# Side-chain substitutions in a minibinder for an HxlR-type protein

The target, an HTH hxlR-type domain-containing protein from Euryarchaeota: MKSEKESKCNVDEYVEVFGSKWNLIIISHLWENTLRYTELQKRMNGINAKTITTHLRKLEEHAIIERKVYAEVPPRVEYSLTERGKALLPVLGAMSEWSKKNPLLKMTDSEANGKTEI

The starting design, a 66-residue minibinder: SELTREIDELFNSPEWQGLMAEIRAVRAAPPEAGSPERRFRIKLAALAFMALLFLDFFERWRRRNQ

Predicted complex (target, then binder):
Amino acid sequence: MKSEKESKCNVDEYVEVFGSKWNLIIISHLWENTLRYTELQKRMNGINAKTITTHLRKLEEHAIIERKVYAEVPPRVEYSLTERGKALLPVLGAMSEWSKKNPLLKMTDSEANGKTEI
Amino acid sequence: SELTREIDELFNSPEWQGLMAEIRAVRAAPPEAGSPERRFRIKLAALAFMALLFLDFFERWRRRNQ
């Protein structure tokens, strides 16, 4: 039942992820680390609890992060990046390479304006 | 943390915000304004540039914070 929606490239899902700085910040802190909720919140310079919880929930819904709850006293909750989350950036890089090798007839003006290269 | 602050700066940079504006413009355009293929290509190109900006930043940040 949980088939992904899948036969199309879901560009709009990536737009949602990249359109929020909080998503990028969470992904970056979890890139090589599993962190407890309070550790992540502290690294995010005191982001309020509603904002971090909202974004964590969204990232979990997109299967970018996973949440693990350990039955301790008090309970320990940890967050980490999934394999899908780790693949996010290489996938976009591969799409960029494909786009360069298979240019459409119309070019984007972002290249024509110049000063955006790194 | 410092990483959080630096990502905030990247996200607010003119380069990043310009790419987001391109995506917003494509998403707001009426269906007649361009082919679905063109709209997809523009969004994908913008996302790819943002990913490259982020990867370059993050790799350099990781090297500094060895």
């Amino acid at each position: 039942m949980k088939s992904e929606k899948e036969s199309k490239c879901n560009v709009d899902e990536y737009v949602e992820v990249f359109g929020s700085k909080w998503n990028l910040i969470i992904i970056s802190h979890l890139w090589e680390n599993t962190l407890r909720y309070t550790e992540l919140q502290k690294r995010m310079n005191g982001i309020n609890a509603k904002t971090i919880t909202t974004h964590l929930r969204k990232l979990e819904e997109h299967a970018i992060i996973e949440r693990k709850v350990y039955a301790e006293v008090p309970p320990r909750v940890e967050y980490s990046l999934t394999e899908r989350g780790k693949a996010l950036l290489p996938v976009l890089g591969a799409m960029s390479e494909w786009s360069k090798k298979n240019p459409l007839l119309k070019m984007t003006d972002s290249e024509a304006n110049g000063k955006t290269e790194i | 943390s410092e990483l959080t602050r630096e990502i905030d700066e990247l996200f607010n940079s003119p380069e990043w915000q310009g790419l987001m504006a391109e995506i917003r413009a494509v998403r707001a355009a009426p269906p007649e304004a361009g082919s679905p293929e063109r709209r997809f290509r523009i969004k994908l190109a913008a996302l790819a540039f943002m990913a490259l900006l982020f990867l370059d930043f993050f790799e350099r940040w990781r090297r500094r914070n060895q």

The site is largely helical. Target residues V11, V15, F18, L24, I25, L89, L92 and M95 offer hydrophobic surface, while D12, K21, S28, H29, E32 and R43 offer polar partners. The binder's first helix lies along target K21 to H29, its second meets V15, F18 and G19, and its third stretches from V11 to W31 and E32.

All structures and binding effects here are computed, so they are plausible estimates and not measurements. Each step alters the current lead, the best design so far, which at first is the starting design.

## Step 1

Problem: The substitutions are S to H at position 1, L to I at position 44 and D to W at position 56. Binder S1 hydrogen-bonds to target R43 and N45, L44 rests on M95, and D56 has no steady partner. How does the variant fare?

Solution: It comes out far behind in the prediction, with no reliable placement on the target. None of the three substitutions can be blamed individually.

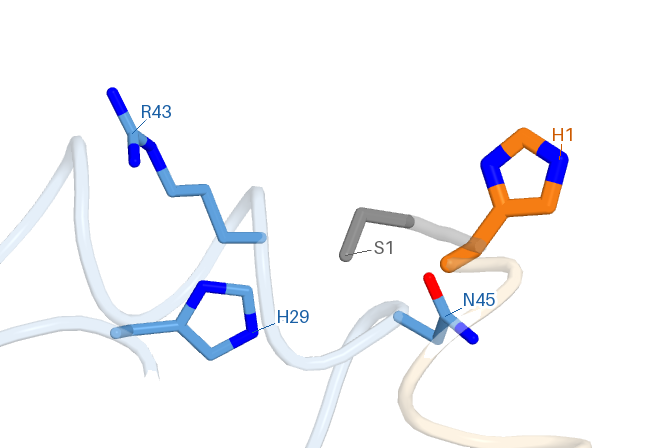
S to H at position 1, overlaid on the earlier pose near target H29, R43 and N45, with the old side chain gray, the new one orange and target residues blue. Each close-up shows one of several predicted models, with close polar atoms joined by dashes; some don't hold up in repeat predictions, and the text doesn't count them.

## Step 2

Problem: What follows from T to I at position 4, R to D at position 5 and W to F at position 16? Binder T4 hydrogen-bonds to target H29 and the R43 backbone, W16 lies against F18 and L24, and R5 makes no lasting contact.

Solution: The combination is predicted to diminish binding greatly, and its bound position is uncertain. Isoleucine lacks threonine's hydroxyl and phenylalanine is smaller than tryptophan, but either effect is entangled with the charge reversal.

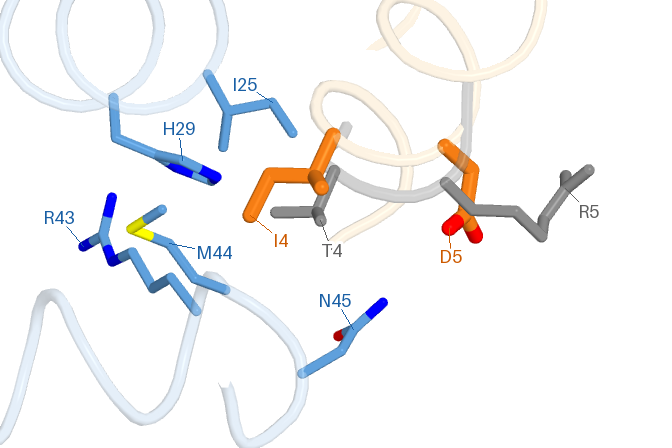
T to I at position 4 and R to D at position 5, overlaid on the earlier pose near target I25, H29 and R43.

## Step 3

Problem: Take L to A at position 3, I to Y at position 7 and L to F at position 53. Binder L3 touches target S28 and H29, I7 touches L24 and I25, and L53 has no regular partner. What happens?

Solution: The variant falls far behind in the prediction and has no dependable bound arrangement. Lost packing at position 3 or crowding at position 7 could contribute.

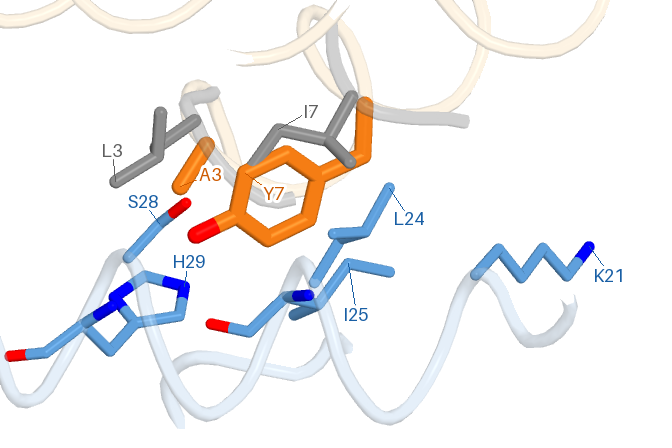
I to Y at position 7 and L to A at position 3, overlaid on the earlier pose near target L24, I25, S28 and H29.

## Step 4

Problem: Consider F to Y at position 11, L to M at position 44 and L to P at position 53. Binder F11 covers target G19, S20 and K21, L44 meets M95, and L53 lacks a steady contact. What is the effect?

Solution: Predicted binding is greatly diminished, with no trustworthy pose, so the starting design remains the current lead. Proline may disrupt the third helix, although this step does not isolate it.

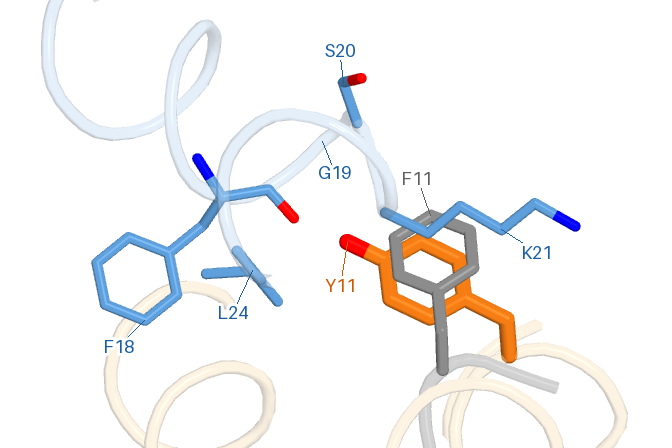
F to Y at position 11, overlaid on the earlier pose near target G19, S20 and K21.

## Step 5

Problem: Binder L52, in the third helix, only grazes target S96. What does L to Y at position 52 do?

Solution: It is predicted to boost binding and is carried forward. Y52 reaches target K100, plausibly laying its ring along the lysine's hydrocarbon stem. The binder also shifts: its A48 meets target M95, while its F40 leaves C9 and its A51 leaves F18. The benefit may therefore extend beyond the new contact.

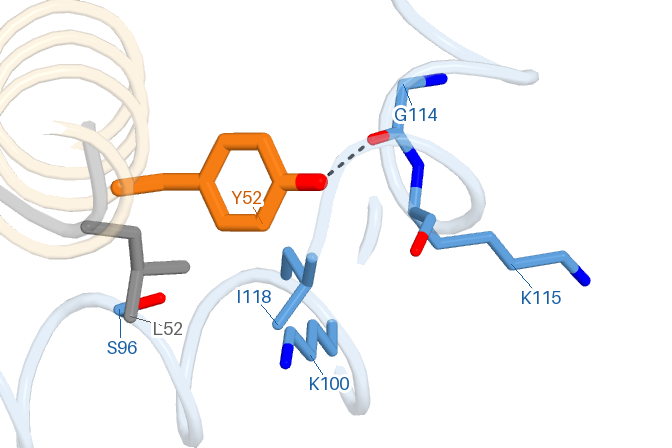
L to Y at position 52, with target S96 and K100.

## Step 6

Problem: This step combines I to V at position 7, M to L at position 20 and R to E at position 27. Binder I7 sits on target L24 and I25, M20 sits on G19, and R27 brushes V15. Where does it rank?

Solution: It comes out ahead in the prediction, and all three substitutions join the current lead. V7 and L20 keep the same partners. Binder W16 gains a hydrogen bond to the target's F18 backbone, while S1 loses one to H29. Binder E27 lies near the like-charged target D12, normally a drawback. A better fit of the shorter hydrophobic side chains may outweigh this, but no single substitution can take the credit.

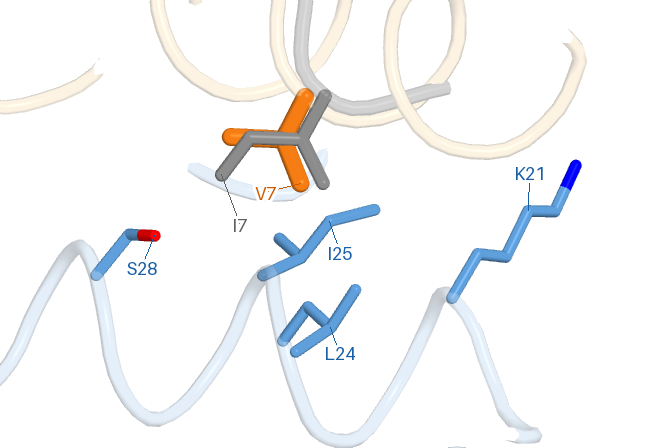
I to V at position 7, with target L24 and I25.

## Step 7

Problem: Binder V7 rests on target L24 and I25. How does V to Y at position 7 compare?

Solution: Tyrosine comes out far behind in the prediction. It keeps both partners and adds a hydrogen bond to target S28, but binder L3 loses S28, and S1 loses contacts with R43 and N45. The large ring probably displaces the start of the first helix.

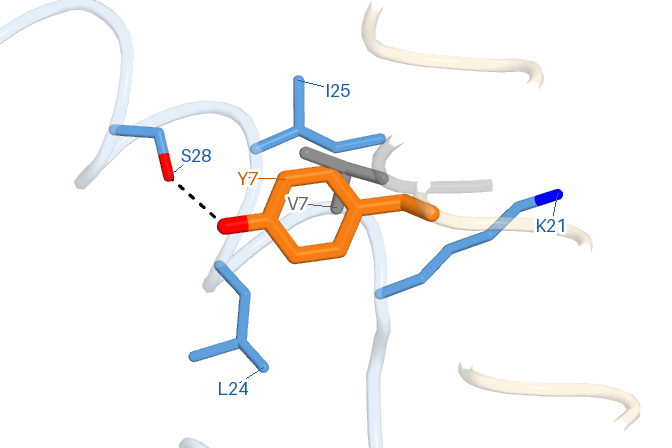
V to Y at position 7, with target L24, I25 and S28.

## Step 8

Problem: Late in the third helix, binder F58 lies against target S28 and W31. What comes of F to L at position 58?

Solution: Leucine is predicted to boost binding and enters the current lead. It retains both partners as the pose adjusts, bringing binder F54 onto target I27 and S28, and binder F11 onto L24. The smaller side chain seems to let its neighbours settle closer.

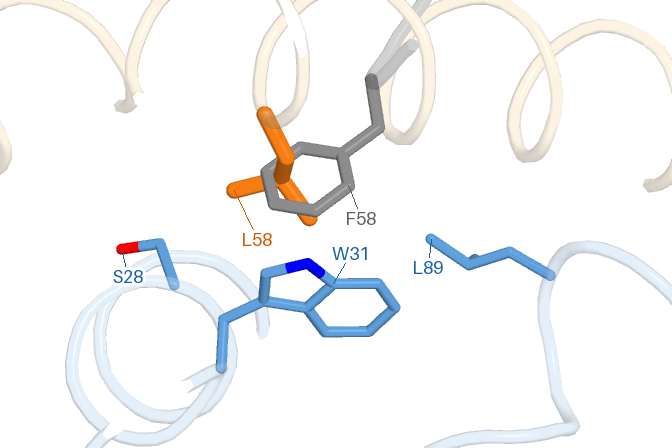
F to L at position 58, with target S28, W31 and L89.

## Step 9

Problem: Binder A51 now sits among target F18, L89 and L92. What is the effect of A to F at position 51?

Solution: This variant comes out behind in the prediction. The ring touches target Y14, F18 and L92 but no longer L89. Binder F54 gains F18 yet also loses L89, while T4 loses M44 and K43 loses V11. A bulky group here probably unsettles packing across the interface.

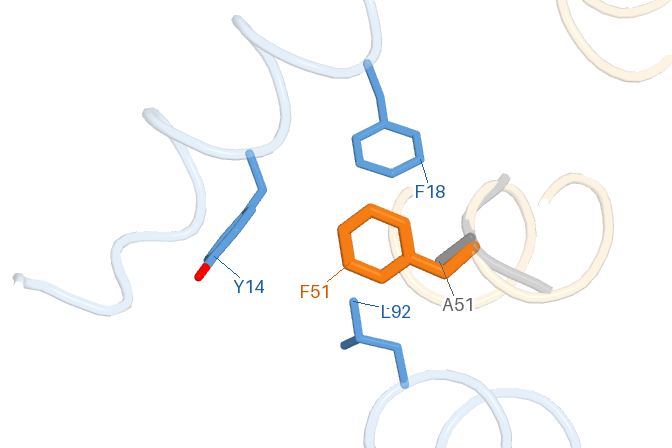
A to F at position 51, with target Y14, F18 and L92 and the old binder overlaid on the new pose.

## Step 10

Problem: Binder A48 touches target S96. What does A to W at position 48 bring?

Solution: The prediction is about level, and alanine stays. Tryptophan keeps target S96 and adds L92, so there appears to be room for bulk but little reward for it.

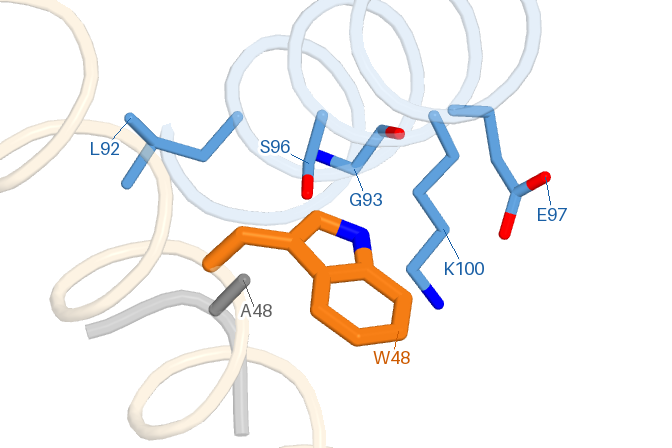
A to W at position 48, with target L92 and S96.

## Step 11

Problem: Take T to N at position 4, F to T at position 11 and M to L at position 50. Binder T4 touches target I25 and M44 and hydrogen-bonds to H29 and R43. F11 covers target G19 to K21 and L24, and M50 meets F18. What results?

Solution: Predicted binding is essentially unchanged, and the current lead stands. N4 preserves both hydrogen bonds, L50 keeps F18, and T11 touches only K21. Binder S1 loses some contacts, but Y52 gains target E97 and F54 gains F18, which may offset the losses.

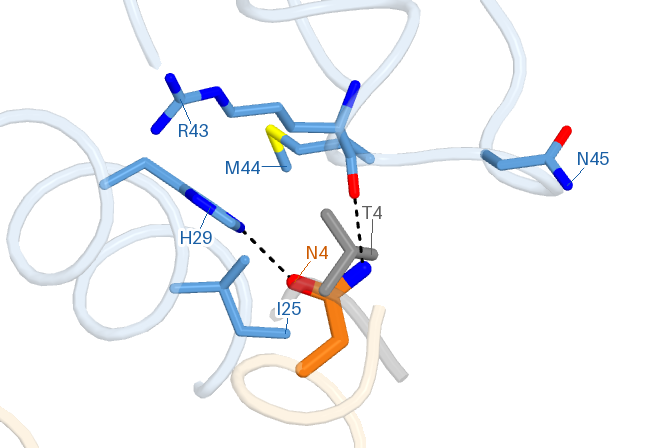
T to N at position 4, with target I25, H29 and R43.

## Step 12

Problem: Binder L3 leans on target S28 and H29. How does L to F at position 3 fare?

Solution: It is predicted to diminish binding sharply. F3 has the same partners, but binder S1 loses its packing and backbone pairing with target R43, and V7 loses L24. The rigid ring may lever this end of the helix out of place.

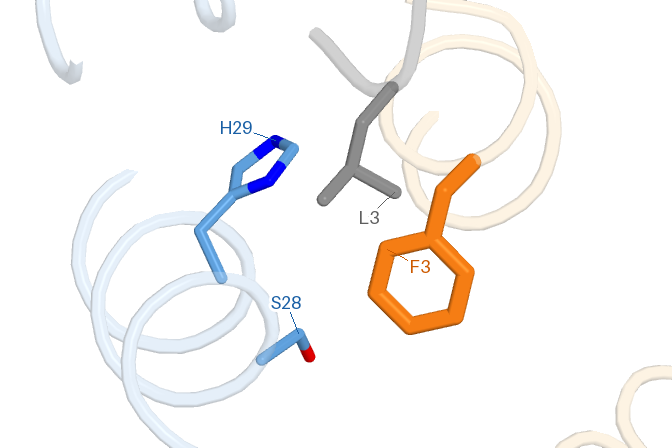
L to F at position 3, with target S28 and H29.

## Step 13

Problem: Binder L55 contacts target W31 and L89. What happens with L to F at position 55?

Solution: The designs roughly tie in the prediction, and leucine is retained. Phenylalanine keeps both contacts and adds target P90, suggesting that either hydrophobic side chain covers this patch adequately.

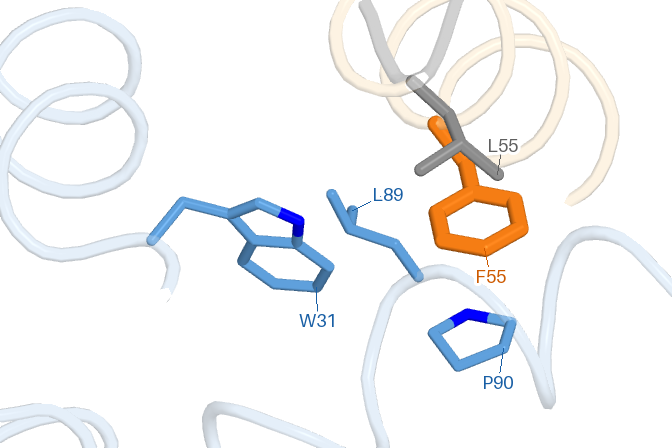
L to F at position 55, with target W31, L89 and P90.

## Step 14

Problem: What does V to F at position 7 do, where the binder's valine meets target L24 and I25?

Solution: The prediction puts it far behind. F7 adds target K21, but binder D8 loses its packing against K21, F11 leaves L24, and W16 loses its hydrogen bond to F18. Since tyrosine fares similarly, ring size is a likelier cause than the hydroxyl.

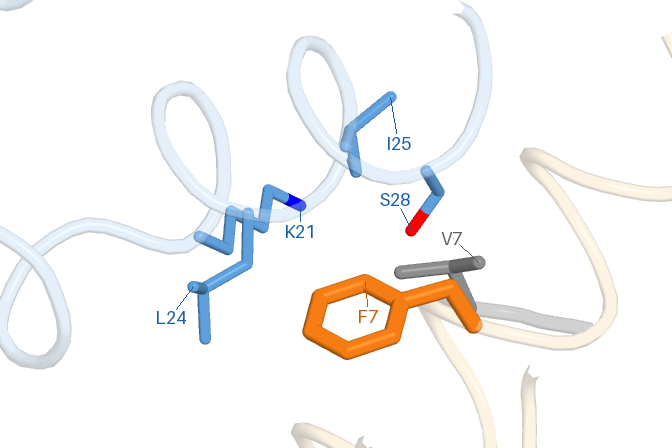
V to F at position 7, with target K21, L24 and I25 and the old binder overlaid on the new pose.

## Step 15

Problem: Binder S1 lies against target R43 and hydrogen-bonds to its backbone and to N45. What follows from S to E at position 1?

Solution: Predicted binding hardly moves, so serine remains. E1 still touches R43 and bonds to N45 through its backbone, but loses the hydrogen bonds to R43. New contacts from binder F49 to target K100 and from Y52 to E97 may compensate.

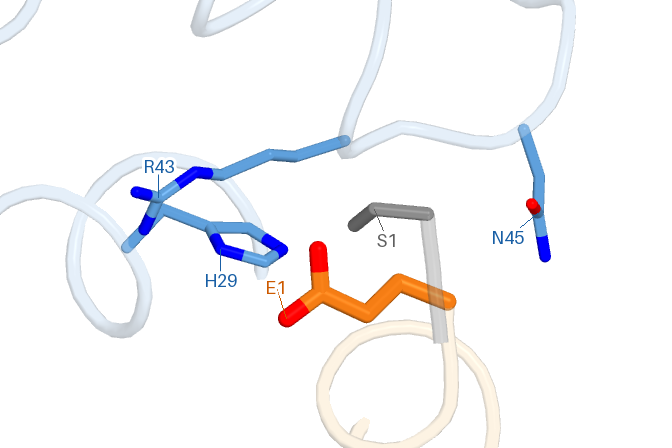
S to E at position 1, with target H29, R43 and N45.

## Step 16

Problem: Binder F54 contacts target L24, I27, S28 and L89. How does F to K at position 54 compare?

Solution: Lysine is predicted to diminish binding severely, and no convincing bound pose emerges. The likely cost is placing a charge in a mostly hydrophobic patch while giving up the ring's broad packing.

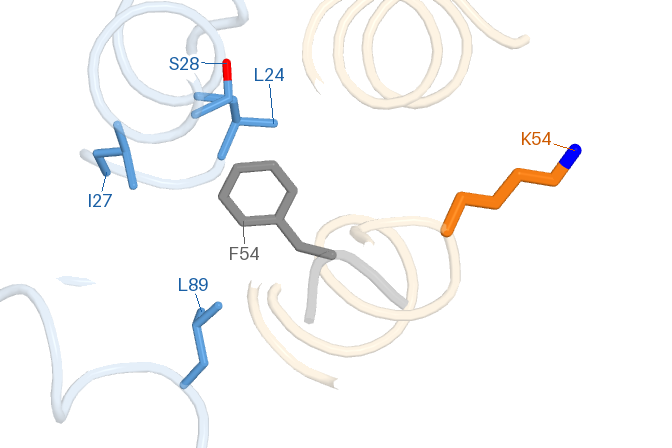
F to K at position 54, overlaid on the earlier pose near target L24, I27, S28 and L89.

## Step 17

Problem: Binder K43 touches target V11 and forms a salt bridge with D12. What is the result of K to L at position 43?

Solution: The variant comes out about even in the prediction and is not adopted. Leucine keeps V11 and gives up the salt bridge, which suggests that this charge pair adds little on balance.

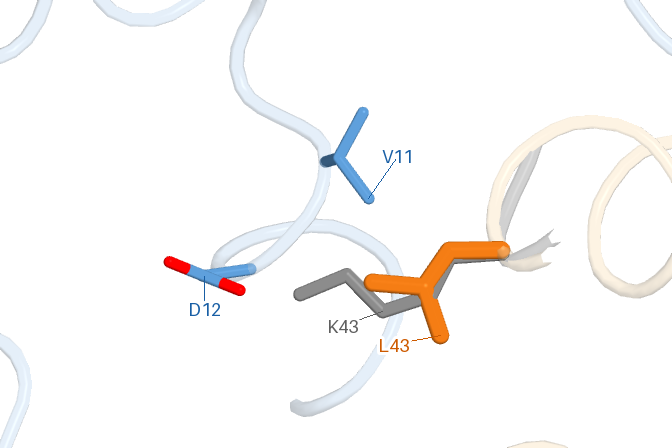
K to L at position 43, with target V11 and D12 and the old binder overlaid on the new pose.

## Step 18

Problem: Consider V to I at position 7, F to Y at position 11 and L to A at position 44. Binder V7 meets target L24 and I25, F11 covers G19 to K21 and L24, and L44 rests on M95. Where does the variant land?

Solution: It comes out behind in the prediction. I7 adds target S28, and Y11 hydrogen-bonds to the G19 backbone but leaves L24. Binder A44 no longer reaches M95, and L20 loses G19. The lost packing may outweigh the new bond, though the three effects cannot be separated.

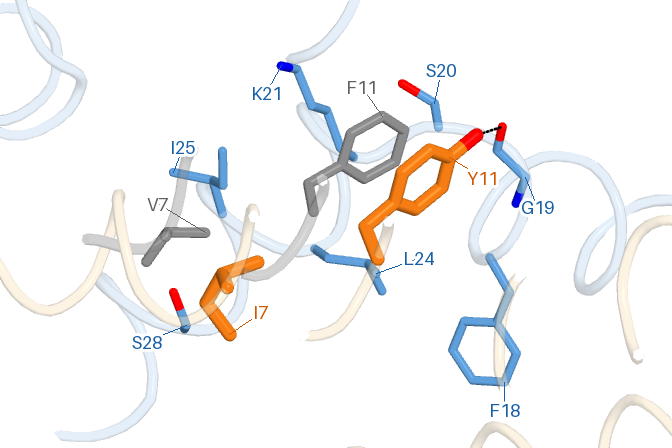
F to Y at position 11 and V to I at position 7, with target G19, K21, L24, I25 and S28.

## What this target wants from a binder

The best design overall is the one from step 8: SELTREVDELFNSPEWQGLLAEIRAVEAAPPEAGSPERRFRIKLAALAFMAYLFLDFLERWRRRNQ

It carries V7, L20, E27, Y52 and L58, and comes out far ahead of the starting design in the prediction, with a confidently modelled interface.

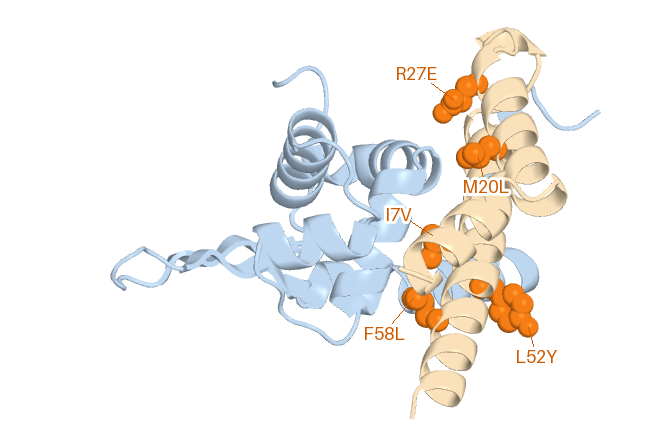
The whole final complex, with the target pale blue, the binder pale orange and side chains that differ from the start as orange spheres.

In the binder's first helix, the predictions favor compact aliphatic side chains: L3 against target S28 and H29, and V7 against L24 and I25. Position 4 appears to suit a small polar residue that hydrogen-bonds to target H29 and R43. Binder F11, W16 and L20 cover the target surface around F18 to K21, although threonine at position 11 is tolerated in one combination.

In the third helix, they favor a hydrophobic face: L44 on target M95, L47 and M50 on F18, a small A51, and F54 on L24, I27 and L89. Leucine is preferred to phenylalanine at position 58, and tyrosine to leucine at position 52. Binder D8 and R62 form salt bridges with target K21 and E32, but their worth is untested. Positions 1, 43, 48 and 55 accept their single substitutions without predicted gain.

The predictions argue against aromatic rings at binder positions 3, 7 and 51, lysine at position 54 and, less directly, proline within the third helix. They favor side chains that let the whole interface settle over those that add a local contact at their neighbours' expense.